# Side-chain replacements in a minibinder for a YbjN domain protein

The starting design was a 66-residue minibinder, modelled with its third and fourth helices against a mostly helical face of a YbjN domain-containing protein from Cyanophyceae. None of these binders was made or assayed, so all structures and binding effects are predictions.

Target sequence: MAVSSETTLDSSALSATAPLDYIDIIETVISSLADADSAQVSHTGSGTIWKFRYGQLEVFVQLTGSSEDDLFTVWAKVFPLSESTDATLLQRLLTLNWADTLEARFALYDDHITMVASRTVADLSAGEISRAITLVASIAATYAEGLPS

Starting binder: QLNIKAWNKFSDAEKADLKEAAKAIKASGKEDGRTIFAALDILVKKHGNPDLYPVGYWFIALKVSQ

Predicted complex (target, then binder):
């Protein structure tokens, strides 16, 4: 267990396998989806938040950091809660969570029905980032036009 | 959107696979998002190119709607 080579402090060389650049991957995906010139980035106490327009929607991506316990979250508000938001509508949304939304889900957030996917950064891949952002944007856009019967 | 520029960066093999996927999905009549994403999952794994999710989704959805 004791390794004399720890005195080298060359662990950066041993980690020469390049870690993923999550920010670059996220920005590449956003550049493929976003309406022209709509993407913005903010640095906050809760990490980095991107916002972009996808058709009529705003889509948000948050990365709280690059450690395994950090969070990667994508969400888009689909439509506001209203007096017509009743138990039947909510049951339909829960059914869609099972049937149609894969790793994303309808949820209640900020007085809206919101599409969201969230996970920890542990083992997060470029493919998973690209898939989650595309999925949230596309499902939110589909259901912003109205729920199917 | 800049989907045409991104499309032009795909290899001939990626473009051919996307065209075949769109044709198969349209012929099947199963044109929902789950079906599209199942196809994209296969292609992303085959080509190692995550950009196939956003640009491939756009392409397949376009061709299926025609």
């Amino acid at each position: 267990m004791a390794v004399s080579s720890e005195t080298t402090l060359d662990s950066s060389a041993l980690s020469a396998t390049a870690p993923l650049d999550y920010i670059d991957i996220i920005e590449t995906v956003i550049s493929s989806l976003a309406d022209a010139d709509s993407a913005q980035v903010s640095h906050t106490g809760s990490g980095t938040i991107w916002k972009f327009r996808y058709g009529q929607l705003e889509v948000f991506v948050q990365l709280t950091g690059s450690s395994e316990d950090d969070l990667f979250t994508v969400w888009a508000k689909v439509f506001p809660l209203s007096e017509s938001t009743d138990a039947t509508l909510l049951q339909r949304l829960l059914t869609l969570n099972w049937a149609d939304t894969l790793e994303a889900r309808f949820a209640l957030y900020d007085d809206h029905i919101t599409m969201v996917a969230s996970r920890t950064v542990a083992d997060l891949s470029a493919g998973e980032i690209s898939r989650a952002i595309t999925l949230v944007a596309s499902i939110a856009a589909t259901y912003a036009e109205g729920l199917p019967s | 959107q800049l989907n045409i520029k991104a499309w032009n960066k795909f290899s001939d093999a990626e473009k051919a696979d996307l065209k075949e996927a769109a044709k198969a999905i349209k012929a099947s009549g199963k044109e929902d998002g789950r079906t599209i994403f199942a196809a994209l999952d296969i292609l992303v794994k085959k080509h190692g190119n995550p950009d196939l999710y956003p640009v491939g989704y756009w392409f397949i959805a376009l061709k299926v709607s025609q």

On binder helix 3, Arg34 reached the target's Ala99 and Leu102, Phe37 lay in a largely nonpolar patch, and Asp41 paired with the target's Arg131. On helix 4, Pro50, Tyr53 and Tyr57 followed the target helix from Ala126 to Ser138, while Pro54 met a second target helix. Each step altered the parent sequence, meaning the best design up to that point.

## Step 1: P50H and Y53F

Binder Pro50 rested on the target's Ala126 and Gly127, its backbone hydrogen-bonded to Ser130, while Tyr53 covered target Gly127, Ser130 and Arg131. With P50H and Y53F, computed binding went down sharply. The variant could not be placed reliably, leaving it unclear whether the proline ring or the tyrosine hydroxyl mattered more.

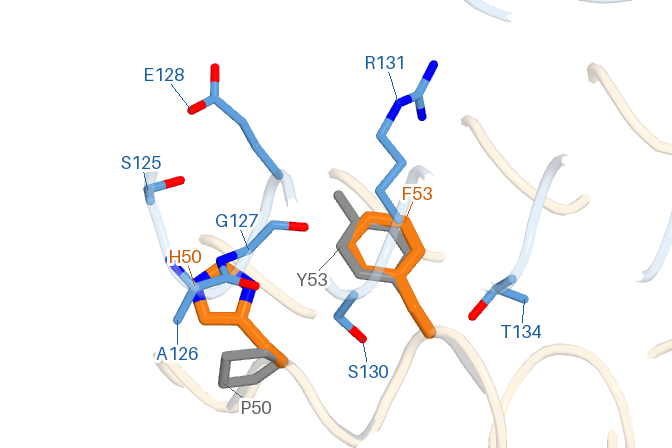
P50H and Y53F overlaid on the parent's pose near target Gly127, Ser130 and Arg131, with old side chains gray, new ones orange and target residues blue. Here and below, any dashes link polar atoms that lie close in one sampled model; some don't hold up in repeat predictions, and the text doesn't count them.

## Step 2: G33H and D51E

Binder Gly33 had no consistent partner, and Asp51 only grazed the target's Thr28 and Ser130. G33H and D51E greatly improved predicted binding, and both were carried forward.

His33 hydrogen-bonded to the target's Asp100 and Thr142 and nestled against Ser138 and Ile139, while the backbone of binder Arg34 also bonded to Asp100. Glu51 reached target Thr28 and hydrogen-bonded to Ser32. Histidine probably filled a vacant, partly polar site, though the two replacements were not tried separately.

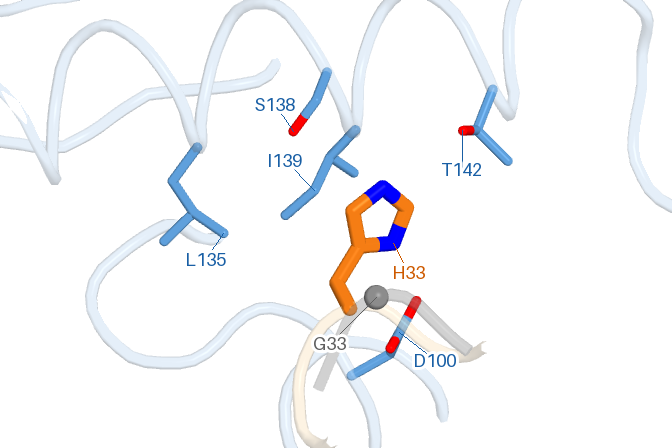
G33H beside target Asp100, Ser138, Ile139 and Thr142.

## Step 3: F37Q

The binder's Phe37 sat among target Leu102, Arg131, Thr134 and Leu135. After F37Q, predicted binding was greatly reduced, and no dependable arrangement of the complex emerged. A polar amide was probably a poor substitute for a ring that shielded two leucines from water.

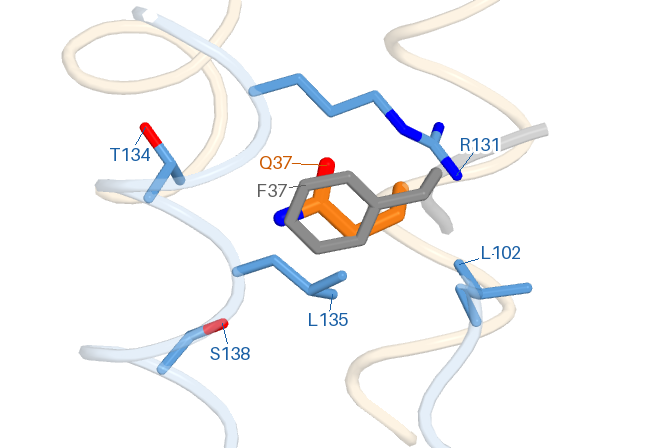
F37Q with target Leu102, Arg131, Thr134 and Leu135.

## Step 4: H33P and R34K

Binder His33 bridged the target's Asp100 and Thr142, and Arg34 touched target Asp100 and Leu102. H33P with R34K sent computed binding far down. Pro33 still met target Ile139 and Thr142, while Lys34 kept Leu102 and bonded to the backbone of Ala99. The hydrogen bonds to Asp100 were gone, a likely cost of proline having neither a backbone NH nor a polar side chain.

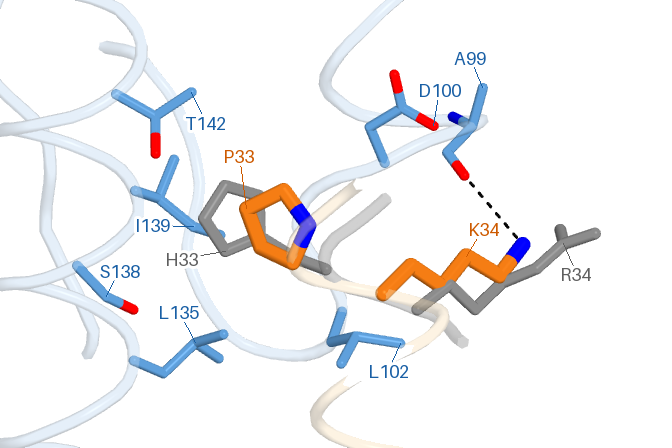
H33P and R34K near target Ala99, Asp100, Leu102 and Thr142.

## Step 5: R34F and P54M

Binder Arg34 leaned on target Leu102 and bonded to Asp100, while Pro54 lay against target Ser32 and Leu33. Predicted binding was much reduced by R34F and P54M. Phe34 kept both contacts, and Met54 added target Val29 and Ser130, but binder Pro50 lost its bond to Ser130. The longer methionine may have displaced helix 4, although losing arginine's charge near Asp100 could also have hurt.

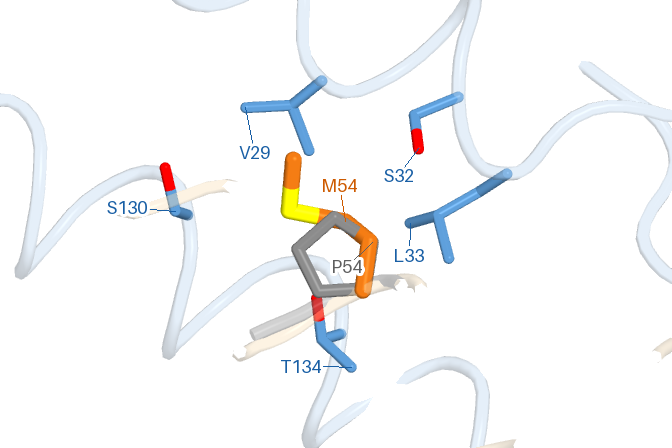
P54M among target Val29, Ser32, Leu33 and Ser130.

## Step 6: P54S

P54S changed only the binder proline that rested on target Ser32 and Leu33. Computed binding went down. Ser54 still touched Leu33 and hydrogen-bonded to Ser32, while binder Glu51 lost its own bond to that serine. Proline's compact, nonpolar ring probably fitted better than a hydroxyl.

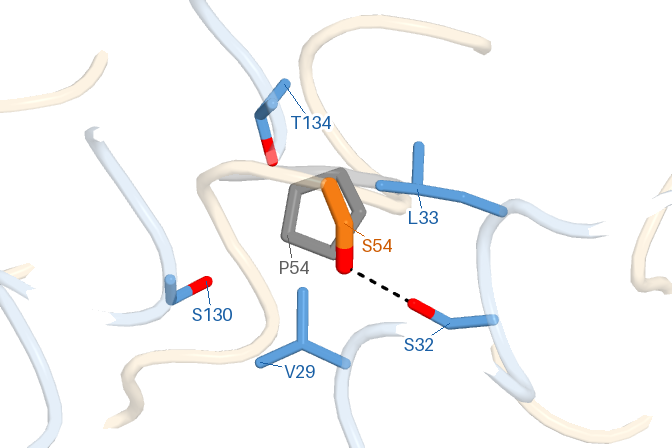
P54S facing target Ser32 and Leu33.

## Step 7: L2H and D41L

Leu2, in a binder loop, brushed target Ala34, and Asp41 formed a salt bridge with target Arg131. L2H and D41L together reduced predicted binding. His2 settled against target Ala36, but Leu41 hardly reached Arg131, and binder Arg34 lost its bond to target Asp100. The missing charge pair was a plausible cause.

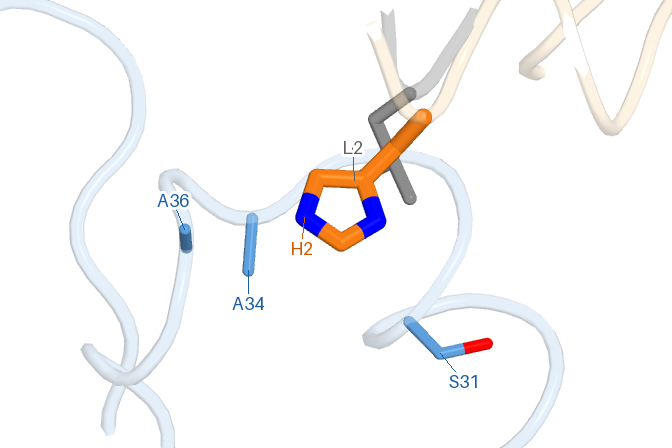
L2H near target Ser31, Ala34 and Ala36.

## Step 8: E51V and P54S

Binder Glu51 touched the target's Thr28 and Ser32, and Pro54 its Ser32 and Leu33. When E51V accompanied P54S, computed binding went down. Val51 made only glancing contact, and Ser54 again bonded to Ser32. Since P54S alone had a similar effect, valine need not have been responsible.

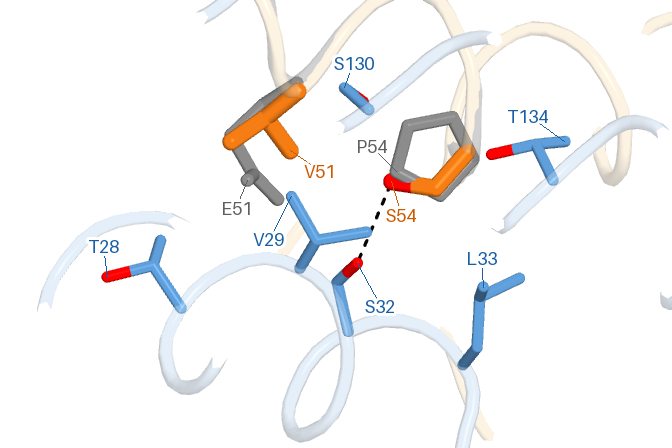
E51V and P54S alongside target Thr28, Ser32 and Leu33.

## Step 9: E51L

E51L replaced the binder glutamate that lay on target Thr28 and hydrogen-bonded to Ser32. Predicted binding was essentially unchanged, and the parent sequence kept Glu51. Leucine retained the Thr28 contact without the hydrogen bond, suggesting that neither that bond nor the charge was essential.

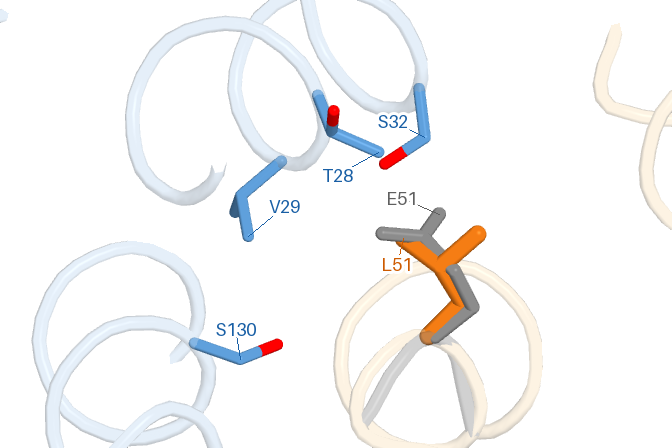
E51L next to target Thr28 and Ser32.

## Step 10: W58Q

Trp58, on binder helix 4, had no lasting contact with the target. With W58Q, computed binding went up, and the variant became the parent sequence. Gln58 hydrogen-bonded to the backbone of target Ser32, as did the binder's Asn3. A slim, flexible amide could apparently reach a backbone group that the bulky indole had left unused.

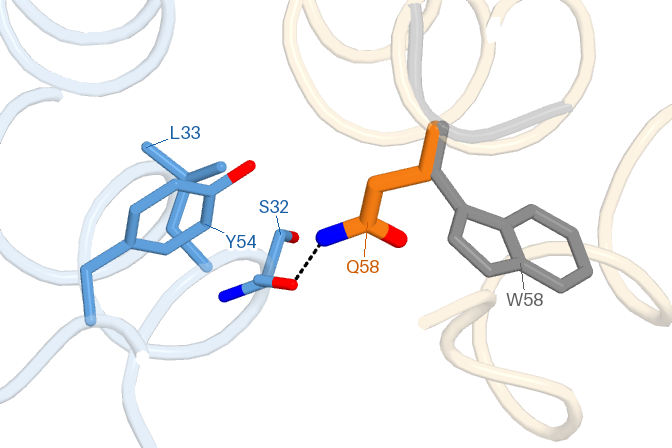
W58Q near target Ser32, Leu33 and Tyr54.

## Step 11: N3H and P50Y

Binder Asn3 now bonded to target Ser32, while Pro50 met target Ala126, Gly127 and Ser130. N3H and P50Y left predicted binding about the same, and neither was kept. His3 bonded to the backbone of target Leu33 and Ala34. Tyr50 spread over target Ile25, Thr28, Val29 and Ala126 and preserved the backbone bond to Ser130. The contacts did not explain why this broader footprint brought no gain.

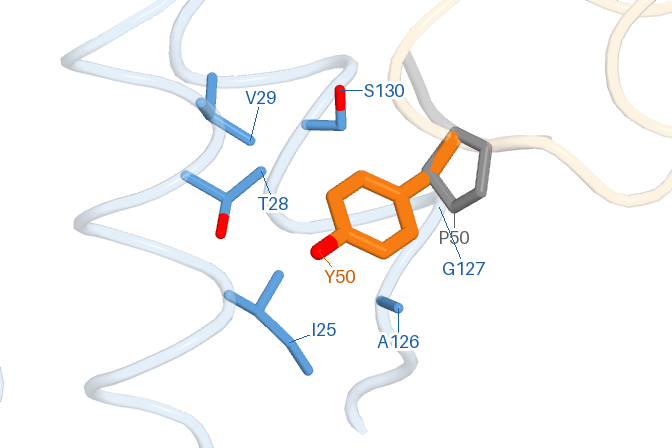
P50Y with target Ile25, Thr28, Val29, Ala126 and Ser130.

## Step 12: F37R

F37R exchanged the binder ring lying against target Leu102, Arg131, Thr134 and Leu135. Computed binding went down steeply, and the binder had no convincing placement. As with glutamine, a polar group probably suited the leucines badly, and arginine may also have been repelled by Arg131.

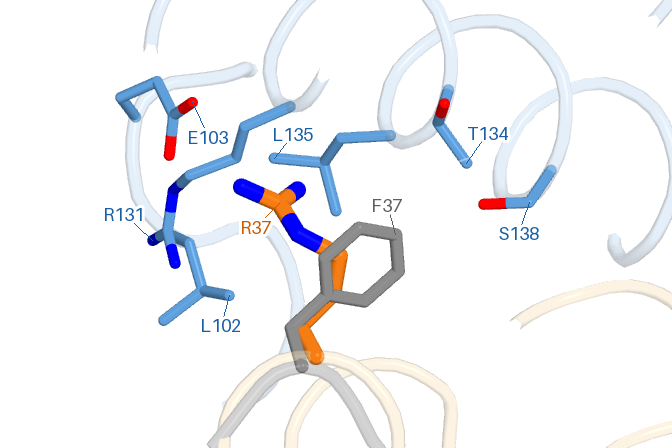
F37R overlaid on the parent's pose near target Leu102, Arg131 and Leu135.

## Step 13: P54N

P54N put an amide where binder Pro54 met target Ser32 and Leu33. Predicted binding was reduced. Asn54 hydrogen-bonded to the target's Ser32 and Ser130, but binder Glu51 lost hold of Thr28 and Ser32. As with serine, new hydrogen bonds seemed unable to make up for proline's shape and rigidity.

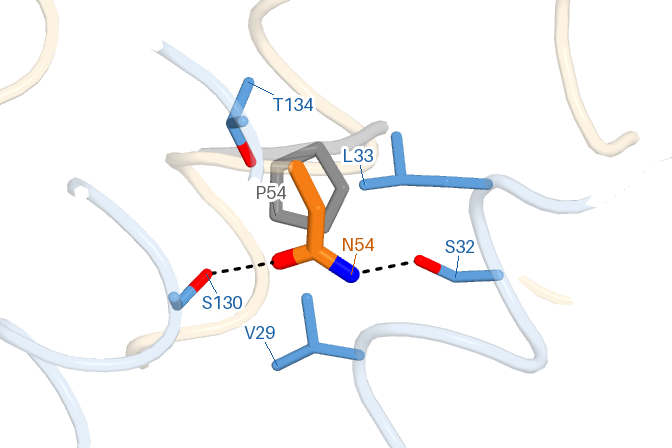
P54N among target Val29, Ser32, Leu33 and Ser130.

## Step 14: D32N and V55M

The binder's Asp32 lay near the like-charged target Asp100, and Val55 skimmed target Ser32. Under D32N and V55M, computed binding went down. Asn32 touched Asp100 and Met55 pressed on Ser32, while binder Asn3 lost its hydrogen bond there. Crowding by methionine may have outweighed any relief of charge repulsion.

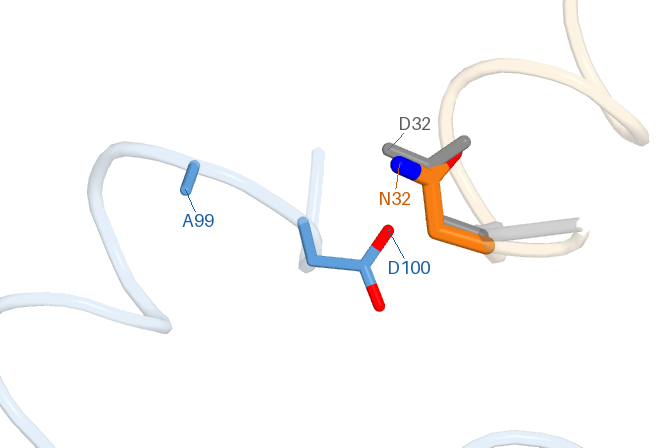
D32N beside target Ala99 and Asp100.

## Step 15: H33L and V55Q

Binder His33 bonded to target Asp100 and Thr142, whereas Val55 scarcely met target Ser32. H33L and V55Q strongly reduced predicted binding. Gln55 gained hydrogen bonds to Ser32 as binder Glu51 lost its own, and Leu33 touched only target Ile139. Leucine's inability to sustain the polar network around Asp100 seemed the likelier cause.

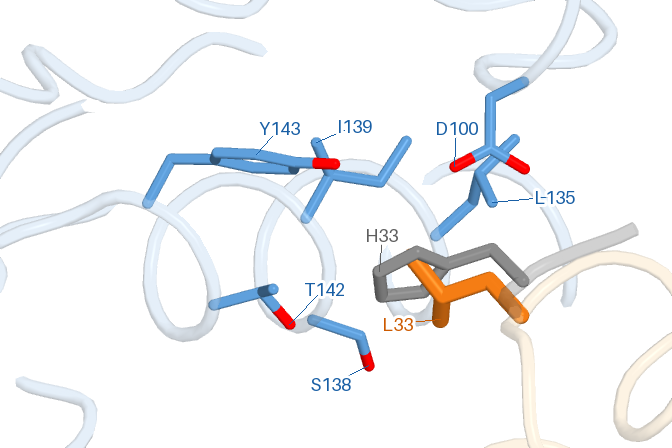
H33L with target Asp100, Ile139 and Thr142.

## Step 16: Y53L

Binder Tyr53 stretched across the target's Gly127, Ser130 and Arg131. Y53L drove computed binding down by a large margin. Leu53 kept Ser130 and Arg131 but missed Gly127, and binder His33, Arg34 and Pro50 also lost contacts. A flat ring over the shallow surface at glycine probably helped seat both binder helices.

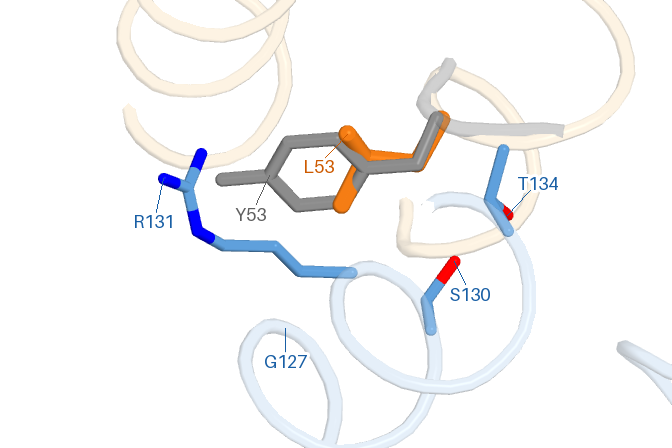
Y53L against target Gly127, Ser130 and Arg131.

## Step 17: H33W and D41Q

Binder His33 linked target Asp100 and Thr142, and Asp41 paired with target Arg131. Following H33W and D41Q, predicted binding was heavily reduced. Trp33 lay on target Asp100, Ile139 and Thr142 without hydrogen bonds, and Gln41 only brushed Arg131. Extra bulk apparently could not compensate for losing polar interactions at both sites.

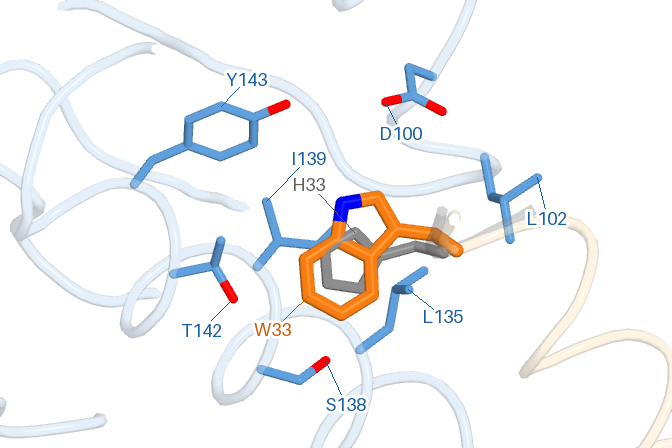
H33W near target Asp100, Ile139 and Thr142.

## The final design: G33H, D51E and W58Q

The best design came from step 10, with predicted binding greatly improved over the start and a confidently modelled interface.

Final binder: QLNIKAWNKFSDAEKADLKEAAKAIKASGKEDHRTIFAALDILVKKHGNPELYPVGYQFIALKVSQ

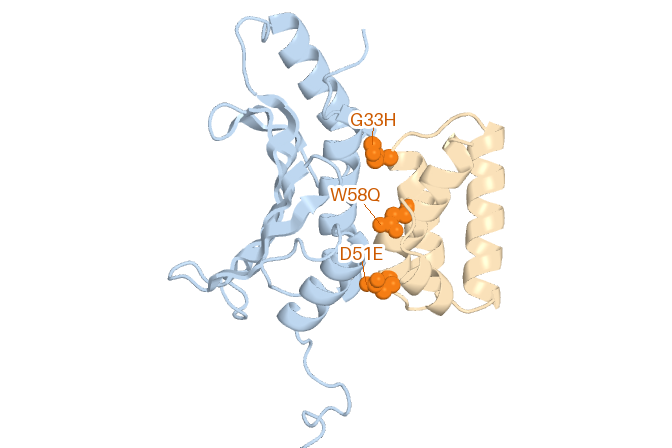
The whole final complex, with the target pale blue, the binder pale orange and the side chains from G33H, D51E and W58Q as orange spheres.

## What this target wants from a binder

The predictions favored two aromatic anchors: binder Phe37 against target Leu102 and Leu135, and Tyr53 over target Gly127, Ser130 and Arg131. Polar replacements at 37 or leucine at 53 were each enough to reduce computed binding sharply. At binder position 54, proline was preferred to serine or asparagine, and the variant carrying methionine also fared poorly.

Around that core, they favored histidine at 33, bonding to target Asp100 and Thr142, with Arg34 beside it and an acidic residue at 41 facing target Arg131. This evidence was less direct, since those positions changed only in paired replacements. Glutamine suited position 58, where it reached the backbone of target Ser32. Position 51 tolerated leucine, and positions 3 and 50 accepted histidine and tyrosine together. Binder Tyr57 lay on target Thr134 and Ser138 but was never varied.

The predictions argued against trading away the aromatic packing, the histidine's hydrogen bonds or the salt bridge. They also cautioned against adding contacts near target Ser32 that displace a neighbor's hydrogen bond.